Engineer: The target is a Roadblock/LAMTOR2 domain-containing protein from Chondromyces, possibly just one domain of it.

Target sequence: MLERRTRRSSLPREAVSLLLEAAATRSGAQATALADHHGLLVGGAGHACDLEQLAALGTHRARLGPDPAPSDELLEAFTCGEDLYASPLGLGRDVYYLISLGARVRRHRDIEAGLLRILASS

Starting nanobody sequence: QVQLVESGGGLVQAGGSLRLSCAASGFISESSITHWYRQAPGKEREWVAAIHRRTGSTHYADSVKGRFTISRDNAKNTVYLQMNSLKPEDTAVYYCNVSWFGYGARLEQYWGQGTQVTVSS

Backbone model:
């Protein structure tokens, strides 16, 4: 009987970011981001210099396209010397990219289920 | 489209100071990072320092920490490298580079022509 209109006021970006914050904390990652197939930030969390650039950098790394990989010096400058982890993540019919600094975010299955629920309602 | 011009290099005695400038023309993303690199004769190019345009976050190579300070003036599209307590091993051509990831996660980067710094003992 509780009015559900207040729950629907939550933005999908906020929900994604809260889920990723918990995942980053459990994995010991300094920061994490979810990017769409264009490399645009969908949601992210953590102590990073620029989550939008982290999303694009991680997408660039994981999406083996025609563009050359950035040099090691450039990667270090963007990541502040932390290890970069990036992998594609299929959510339904769409491809996203899950990116993190300092540690890989584990347990993709649980994250996939949560992200599917959030993004399918949009 | 983007052009970078370094200036402020010169000859200085050990222990002295110089301030380098990197002036940019053209469009630069608010999320860009400006880097300083240097290259001494016969050596590989070495990263020195970086500053994020929007946040002002700074990063330094261990060899220059405490002696060099990177800063920016976004209104002038200029990044500075204040170099104090200079040593002969700081002698190099100093280059600036500005980089960001643009649309489609494509890496954009641009280089200046460099400015010579010579530190005499």
């Amino acid at each position: 009987m509780l009015e559900r209109r207040t729950r629907r006021s939550s933005l999908p970006r906020e929900a994604v970011s809260l889920l990723l914050e918990a995942a980053a904390t459990r994995s010991g990652a300094q920061a994490t981001a979810l990017a769409d197939h264009h490399g645009l930030l969908v949601g992210g969390a953590g102590h990073a210099c620029d989550l939008e650039q982290l999303a694009a950098l991680g997408t660039h790394r994981a999406r083996l396209g025609p563009d050359p990989a950035p040099s090691d010096e450039l990667l270090e400058a963007f990541t502040c010397g932390e290890d970069l982890y990036a992998s594609p993540l299929g959510l339904g019919r769409d491809v996203y990219y899950l990116i993190s600094l300092g540690a890989r975010v584990r347990r993709h299955r649980d994250i996939e289920a949560g992200l599917l629920r959030i993004l399918a309602s949009s | 489209q983007v052009q970078l011009v370094e200036s402020g290099g010169g000859l200085v005695q050990a222990g002295g100071s110089l301030r380098l400038s990197c002036a940019a023309s053209g469009f630069i993303s608010e999320s860009s990072i400006t880097h300083w690199y240097r290259q001494a004769p016969g050596k590989e190019r070495e990263w020195v320092a970086a500053i994020h345009r929007r946040t002002g976050s700074t990063h330094y190579a261990d060899s220059v920490k405490g002696r060099f300070t990177i800063s920016r003036d976004n209104a002038k599209n200029t990044v500075y490298l204040q170099m104090n307590s200079l040593k002969p091993e700081d002698t190099a051509v100093y280059y600036c580079n500005v980089s960001w990831f643009g649309y489609g996660a494509r890496l954009e980067q641009y280089w200046g022509q460099g400015t010579q710094v010579t530190v005499s003992s």

Analyst: Every structure and outcome here is a prediction, with no experimental check behind it.

Engineer: Numbering each chain sequentially, what do Y103Q and G104T do in the binder's CDR3?

Analyst: The variant ranks about the same, so the starting design remains the template. Gln103 only grazes the target's His38, as tyrosine does, along with Leu40. Thr104 keeps glycine's backbone hydrogen bond to target Arg63. The binder's Ala105 loses its backbone bond to His38 and its contact with target His60, with no clear net cost.

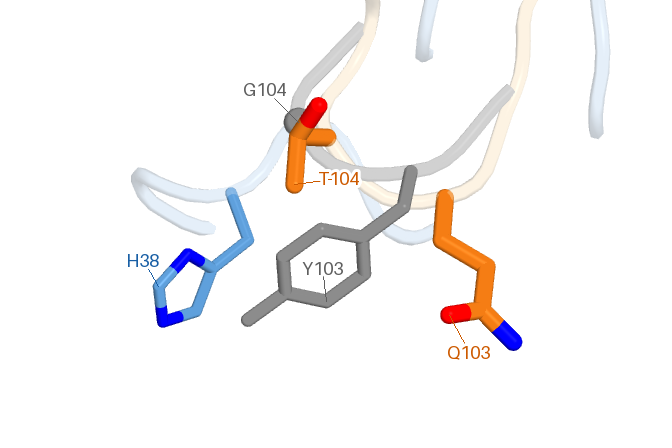
G104T and Y103Q near target His38, with old side chains in gray, new ones in orange and target residues in blue. Here and below, any dashes link polar atoms that lie close in one sampled model; the description keeps to bonds found in a majority of the models.

Engineer: What about H59Q in CDR2 with S99R in CDR3?

Analyst: This is a poorer predicted binder, with no reliable placement on the target. In the template, His59 rests against target Cys80, and Ser99 lies at the edge of target Leu74 and Phe78. A long, charged arginine may suit that greasy spot badly, though either swap could be responsible.

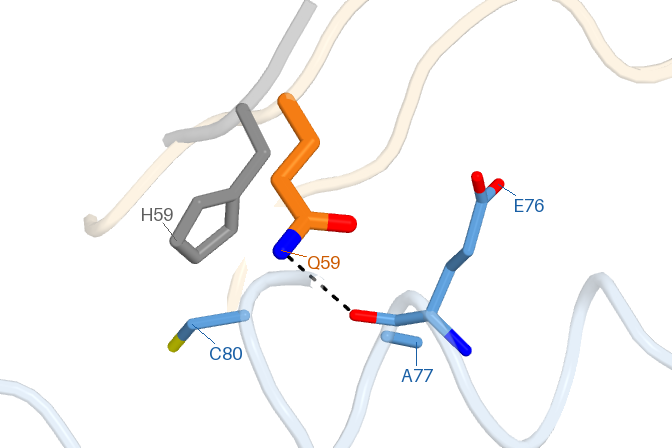
H59Q beside target Glu76, Ala77 and Cys80.

Engineer: And S99A with F101W, both in CDR3?

Analyst: They are predicted to weaken binding, and the pose becomes uncertain. The template's Phe101 nestles among the target's helical residues Ala56, Leu57, His60 and Phe78, while its backbone hydrogen-bonds to Gln53. Tryptophan may be too bulky there, but its effect can't be separated from alanine's.

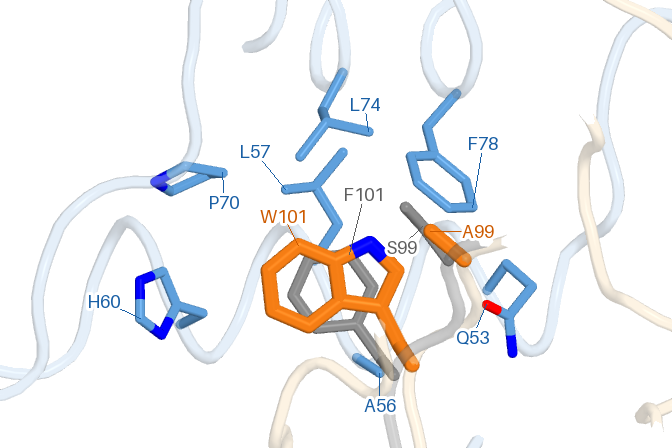
F101W and S99A with target Gln53, Ala56, Leu57, His60, Leu74 and Phe78.

Engineer: How do R53K in CDR2 and G104D in CDR3 fare?

Analyst: They give a predicted gain and become part of the template. Binder position 53 has no stable target contact as arginine or lysine. Asp104 keeps the backbone bond to target Arg63, adds a salt bridge to it and hydrogen-bonds to target His38, so matching that positive charge is the likely benefit. Elsewhere, the binder's framework Tyr37 gains a hydrogen bond to the backbone of target Leu74, while Ala105 slips off target His60.

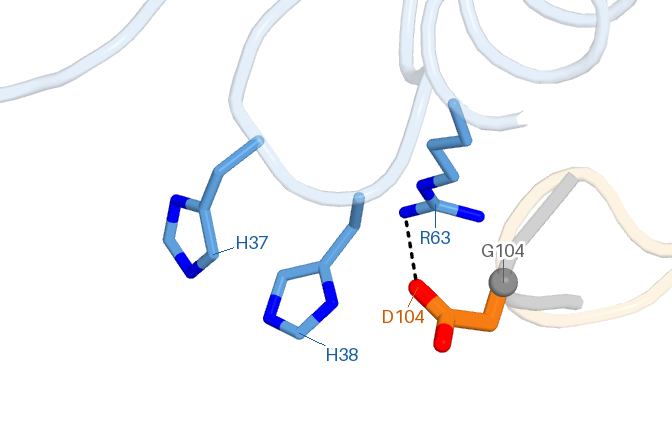
G104D with target His37, His38 and Arg63.

Engineer: What happens with H35Y in CDR1 and L107I in CDR3?

Analyst: The variant ranks far worse and has no dependable pose. The template's His35 leans on target Leu74, while Leu107 brushes Leu74 and His60. A larger ring or a differently branched side chain could crowd that helix, but this is conjecture.

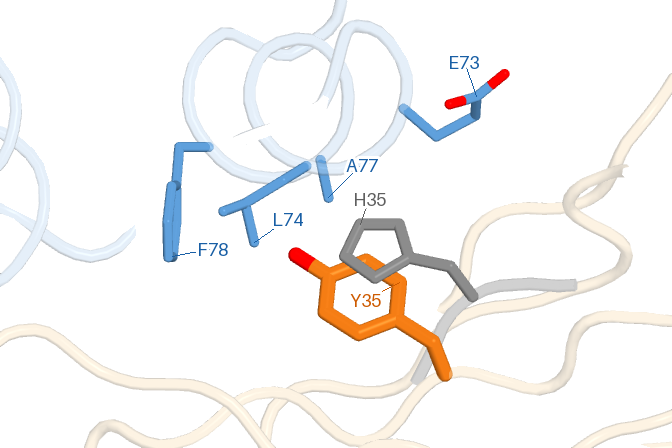
H35Y beside target Glu73, Leu74, Ala77 and Phe78.

Engineer: How about F101V and L107K in CDR3?

Analyst: That is a large predicted loss, again without a trustworthy pose. Valine probably cannot fill the space that Phe101 occupies between target Leu57 and Phe78, and lysine brings a charge near hydrophobic Leu74. Either could do the damage.

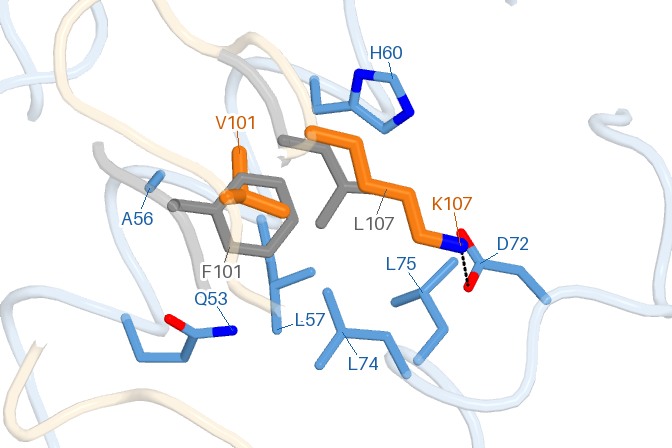
F101V and L107K with target Gln53, Ala56, Leu57, His60 and Leu74.

Engineer: What does I33V in CDR1 do alongside D104H?

Analyst: The pair is expected to hurt. Val33 touches target Ala77 and Phe78 just as isoleucine does. His104 lies against target His38 and keeps the hydrogen bonds to it and to Arg63, but the salt bridge goes, as does the bond from binder Tyr37. The missing negative charge is the likelier cause.

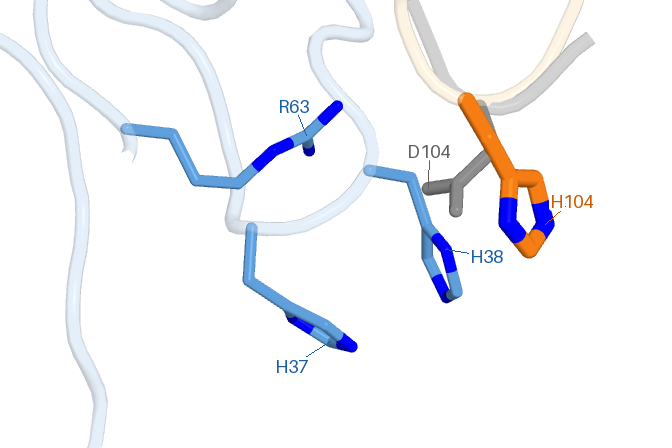
D104H with target His37, His38 and Arg63.

Engineer: And S31E in CDR1 with H59R in CDR2?

Analyst: Predicted binding weakens sharply, and no convincing pose emerges. The template's Ser31 hydrogen-bonds to Asp50, in a target loop, and touches Gln53. Glutamate would put like charges together there. Arginine also replaces a His59 that now only skims target Cys80 and Gly81, so repulsion is just one possibility.

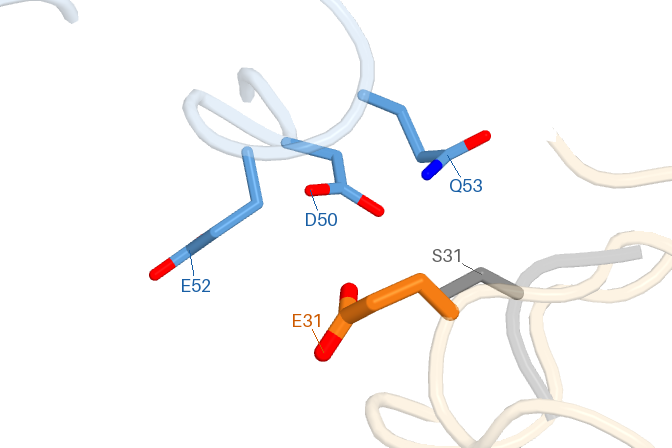
S31E near target Asp50, Glu52 and Gln53.

Engineer: What about F101L with L107F?

Analyst: It is a much poorer predicted binder, and its placement is unreliable. Both positions stay hydrophobic, which suggests that shape matters too. Leucine lacks the flat ring that Phe101 sets among target Ala56, Leu57, His60 and Phe78, and phenylalanine at 107 may crowd target Leu74.

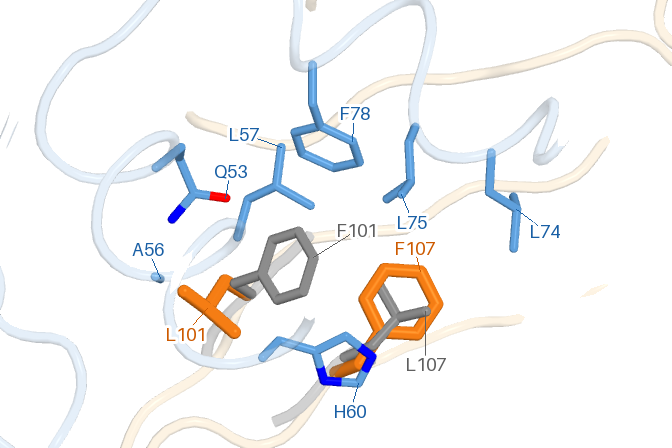
F101L and L107F laid onto the template's pose, with target Leu57, His60, Leu74 and Phe78.

Engineer: How does S99A do with D104G?

Analyst: The variant ranks worse. Ala99 sits more closely against target Leu74 than serine does. Gly104 makes backbone bonds to target His38 and Arg63 but cannot form the salt bridge, and binder Tyr37 loses its bond too. Like the histidine variant, this points to the value of aspartate's charge.

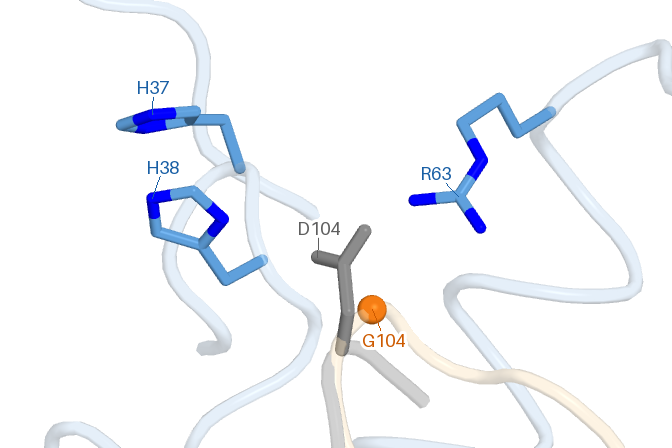
D104G with target His37, His38 and Arg63.

Engineer: And S99A with T55I in CDR2?

Analyst: This combination is predicted to strengthen binding, and both swaps join the template. Ile55 reaches target Asp50, where threonine has no lasting contact. Ala99, like serine, only brushes target Leu74 and Phe78, though a methyl group may suit them better than a hydroxyl. Either swap could help. Binder Tyr37 loses its bond here as well, so that bond seems dispensable.

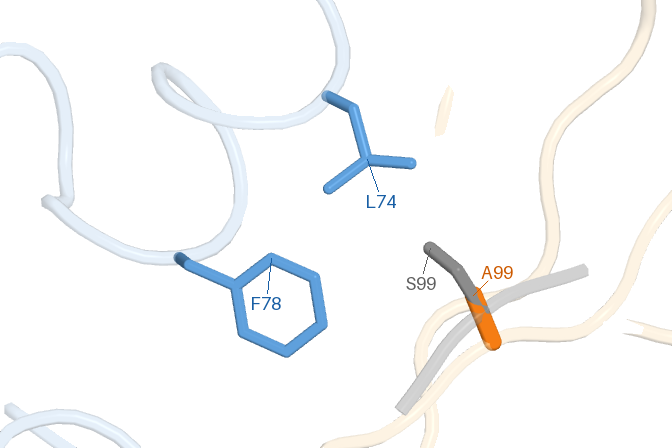
S99A beside target Leu74 and Phe78.

Engineer: What comes of F101Y and Y103K in CDR3?

Analyst: They are expected to hurt badly. Tyr101 keeps the backbone bond to target Gln53 and the contacts with Ala56, Leu57 and His60, but trades Phe78 for Leu74. Lys103 gives up tyrosine's light touch on target His38, and binder Asp104 loses its salt bridge to Arg63. The added hydroxyl may displace the ring, or lysine may distract the neighboring aspartate.

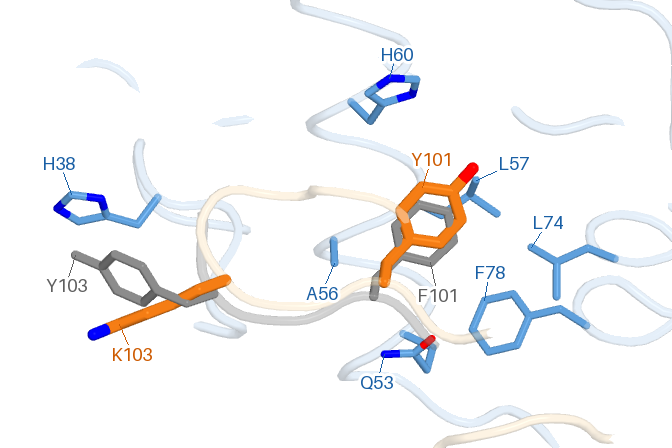
F101Y and Y103K with target His38, Gln53, Leu57, His60, Leu74 and Phe78.

Engineer: How about S31G and I33V in CDR1?

Analyst: The result is a better predicted binder and the new template. Gly31 gives up serine's hydrogen bond to target Asp50 and only grazes Asp50, Gln53 and Phe78. Val33 keeps isoleucine's contacts with target Ala77 and Phe78, while binder Ile55 gains one with Cys49. Smaller side chains may let the loops settle closer, although the contacts don't fully explain the gain.

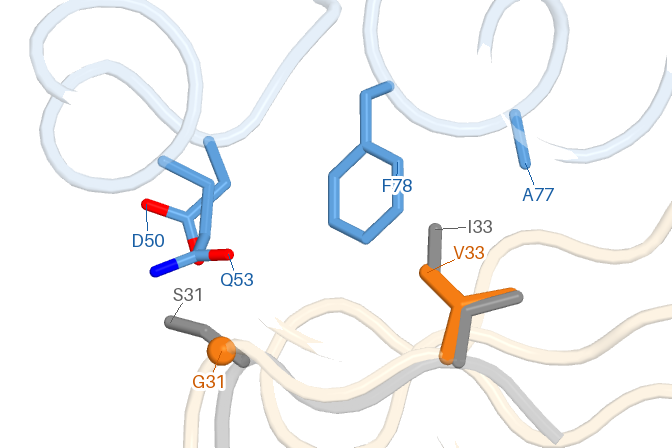
S31G and I33V with target Asp50, Gln53, Ala77 and Phe78.

Engineer: What do S29K and H35Q do, also in CDR1?

Analyst: The variant ranks better, so both are carried forward. Lys29 lies against target Gln53, where serine has no consistent contact, and Gln35 keeps histidine's contact with Leu74. Elsewhere, binder Val33 reaches Leu74, Arg54 presses against target Asp50, and Arg106 forms a salt bridge with target Asp67, while His52 loses its hydrogen bond to Asp50. The benefit may come from this wider adjustment, and neither swap can be credited alone.

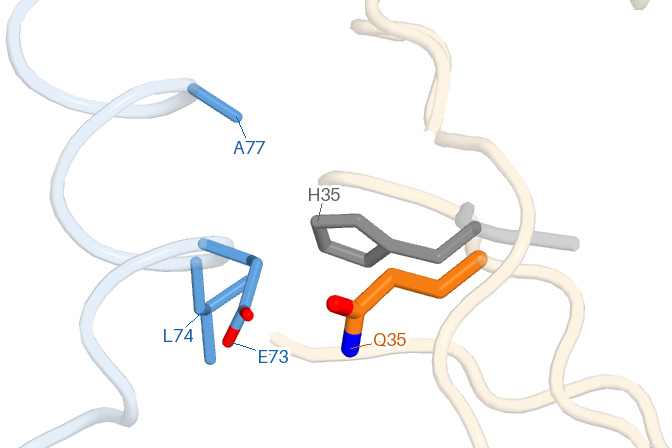
H35Q beside target Glu73, Leu74 and Ala77.

Engineer: And K29T in CDR1 with F101N in CDR3?

Analyst: Together they bring a large predicted loss and an unresolved pose. Threonine may be too short to reach target Gln53 as Lys29 does. Small, polar asparagine is probably a poor substitute for Phe101, whose largely hydrophobic surroundings now include target Pro70.

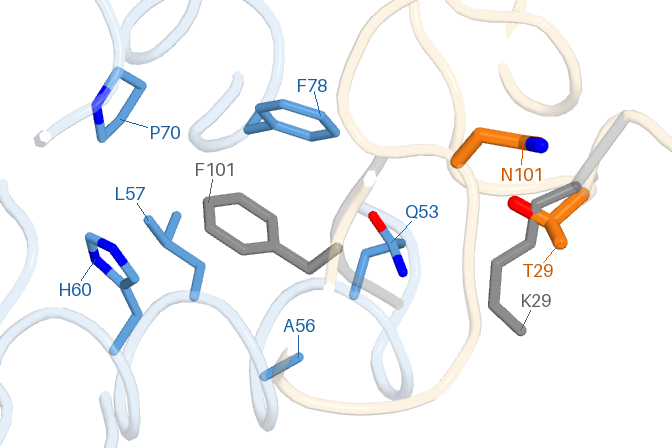
F101N and K29T laid onto the template's pose, with target Gln53, Ala56, Leu57, His60, Pro70 and Phe78.

Engineer: Which design is best overall?

Analyst: The template carrying S29K, S31G, I33V, H35Q, R53K, T55I, S99A and G104D. It ranks far better than the start, and its interface is predicted with confidence.

Final sequence: QVQLVESGGGLVQAGGSLRLSCAASGFIKEGSVTQWYRQAPGKEREWVAAIHKRIGSTHYADSVKGRFTISRDNAKNTVYLQMNSLKPEDTAVYYCNVAWFGYDARLEQYWGQGTQVTVSS

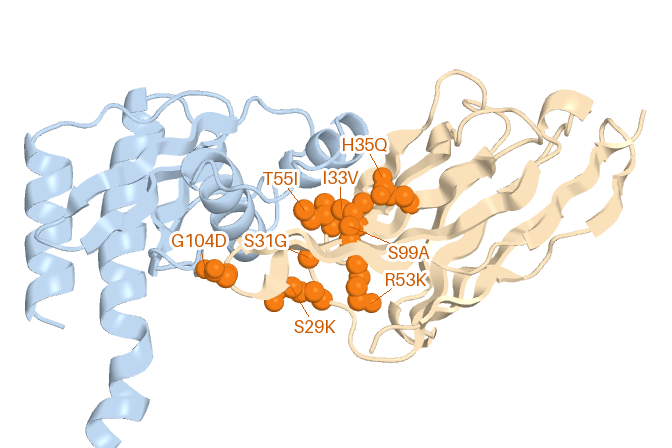
The final complex, with the target in pale blue, the binder in pale orange and side chains that differ from the start as orange spheres.

Engineer: So what does this target want from a binder?

Analyst: The predictions favor a hydrophobic center with matched charges around it. Binder Phe101 sits among target Ala56, Leu57, His60, Pro70 and Phe78, with Ala105 close by against Ala56, Thr59 and His60. The target's Leu74 is covered by modestly sized side chains: Val33, Gln35, Ala99 and Leu107.

Around that center, they favor aspartate at binder position 104, facing target Arg63 and His38. Binder Arg54 and Arg106 pair with target Asp50 and Asp67, though neither arginine is varied. Lys29 and Ile55 extend the contact to target Gln53 and Cys49, with room-saving glycine at 31.

They disfavor replacing Phe101 or Leu107, removing the charge at 104, or putting glutamate at 31, tyrosine at 35, arginine at 99, or glutamine or arginine at 59. Since all the swaps come in pairs, each warning about a single position remains an inference.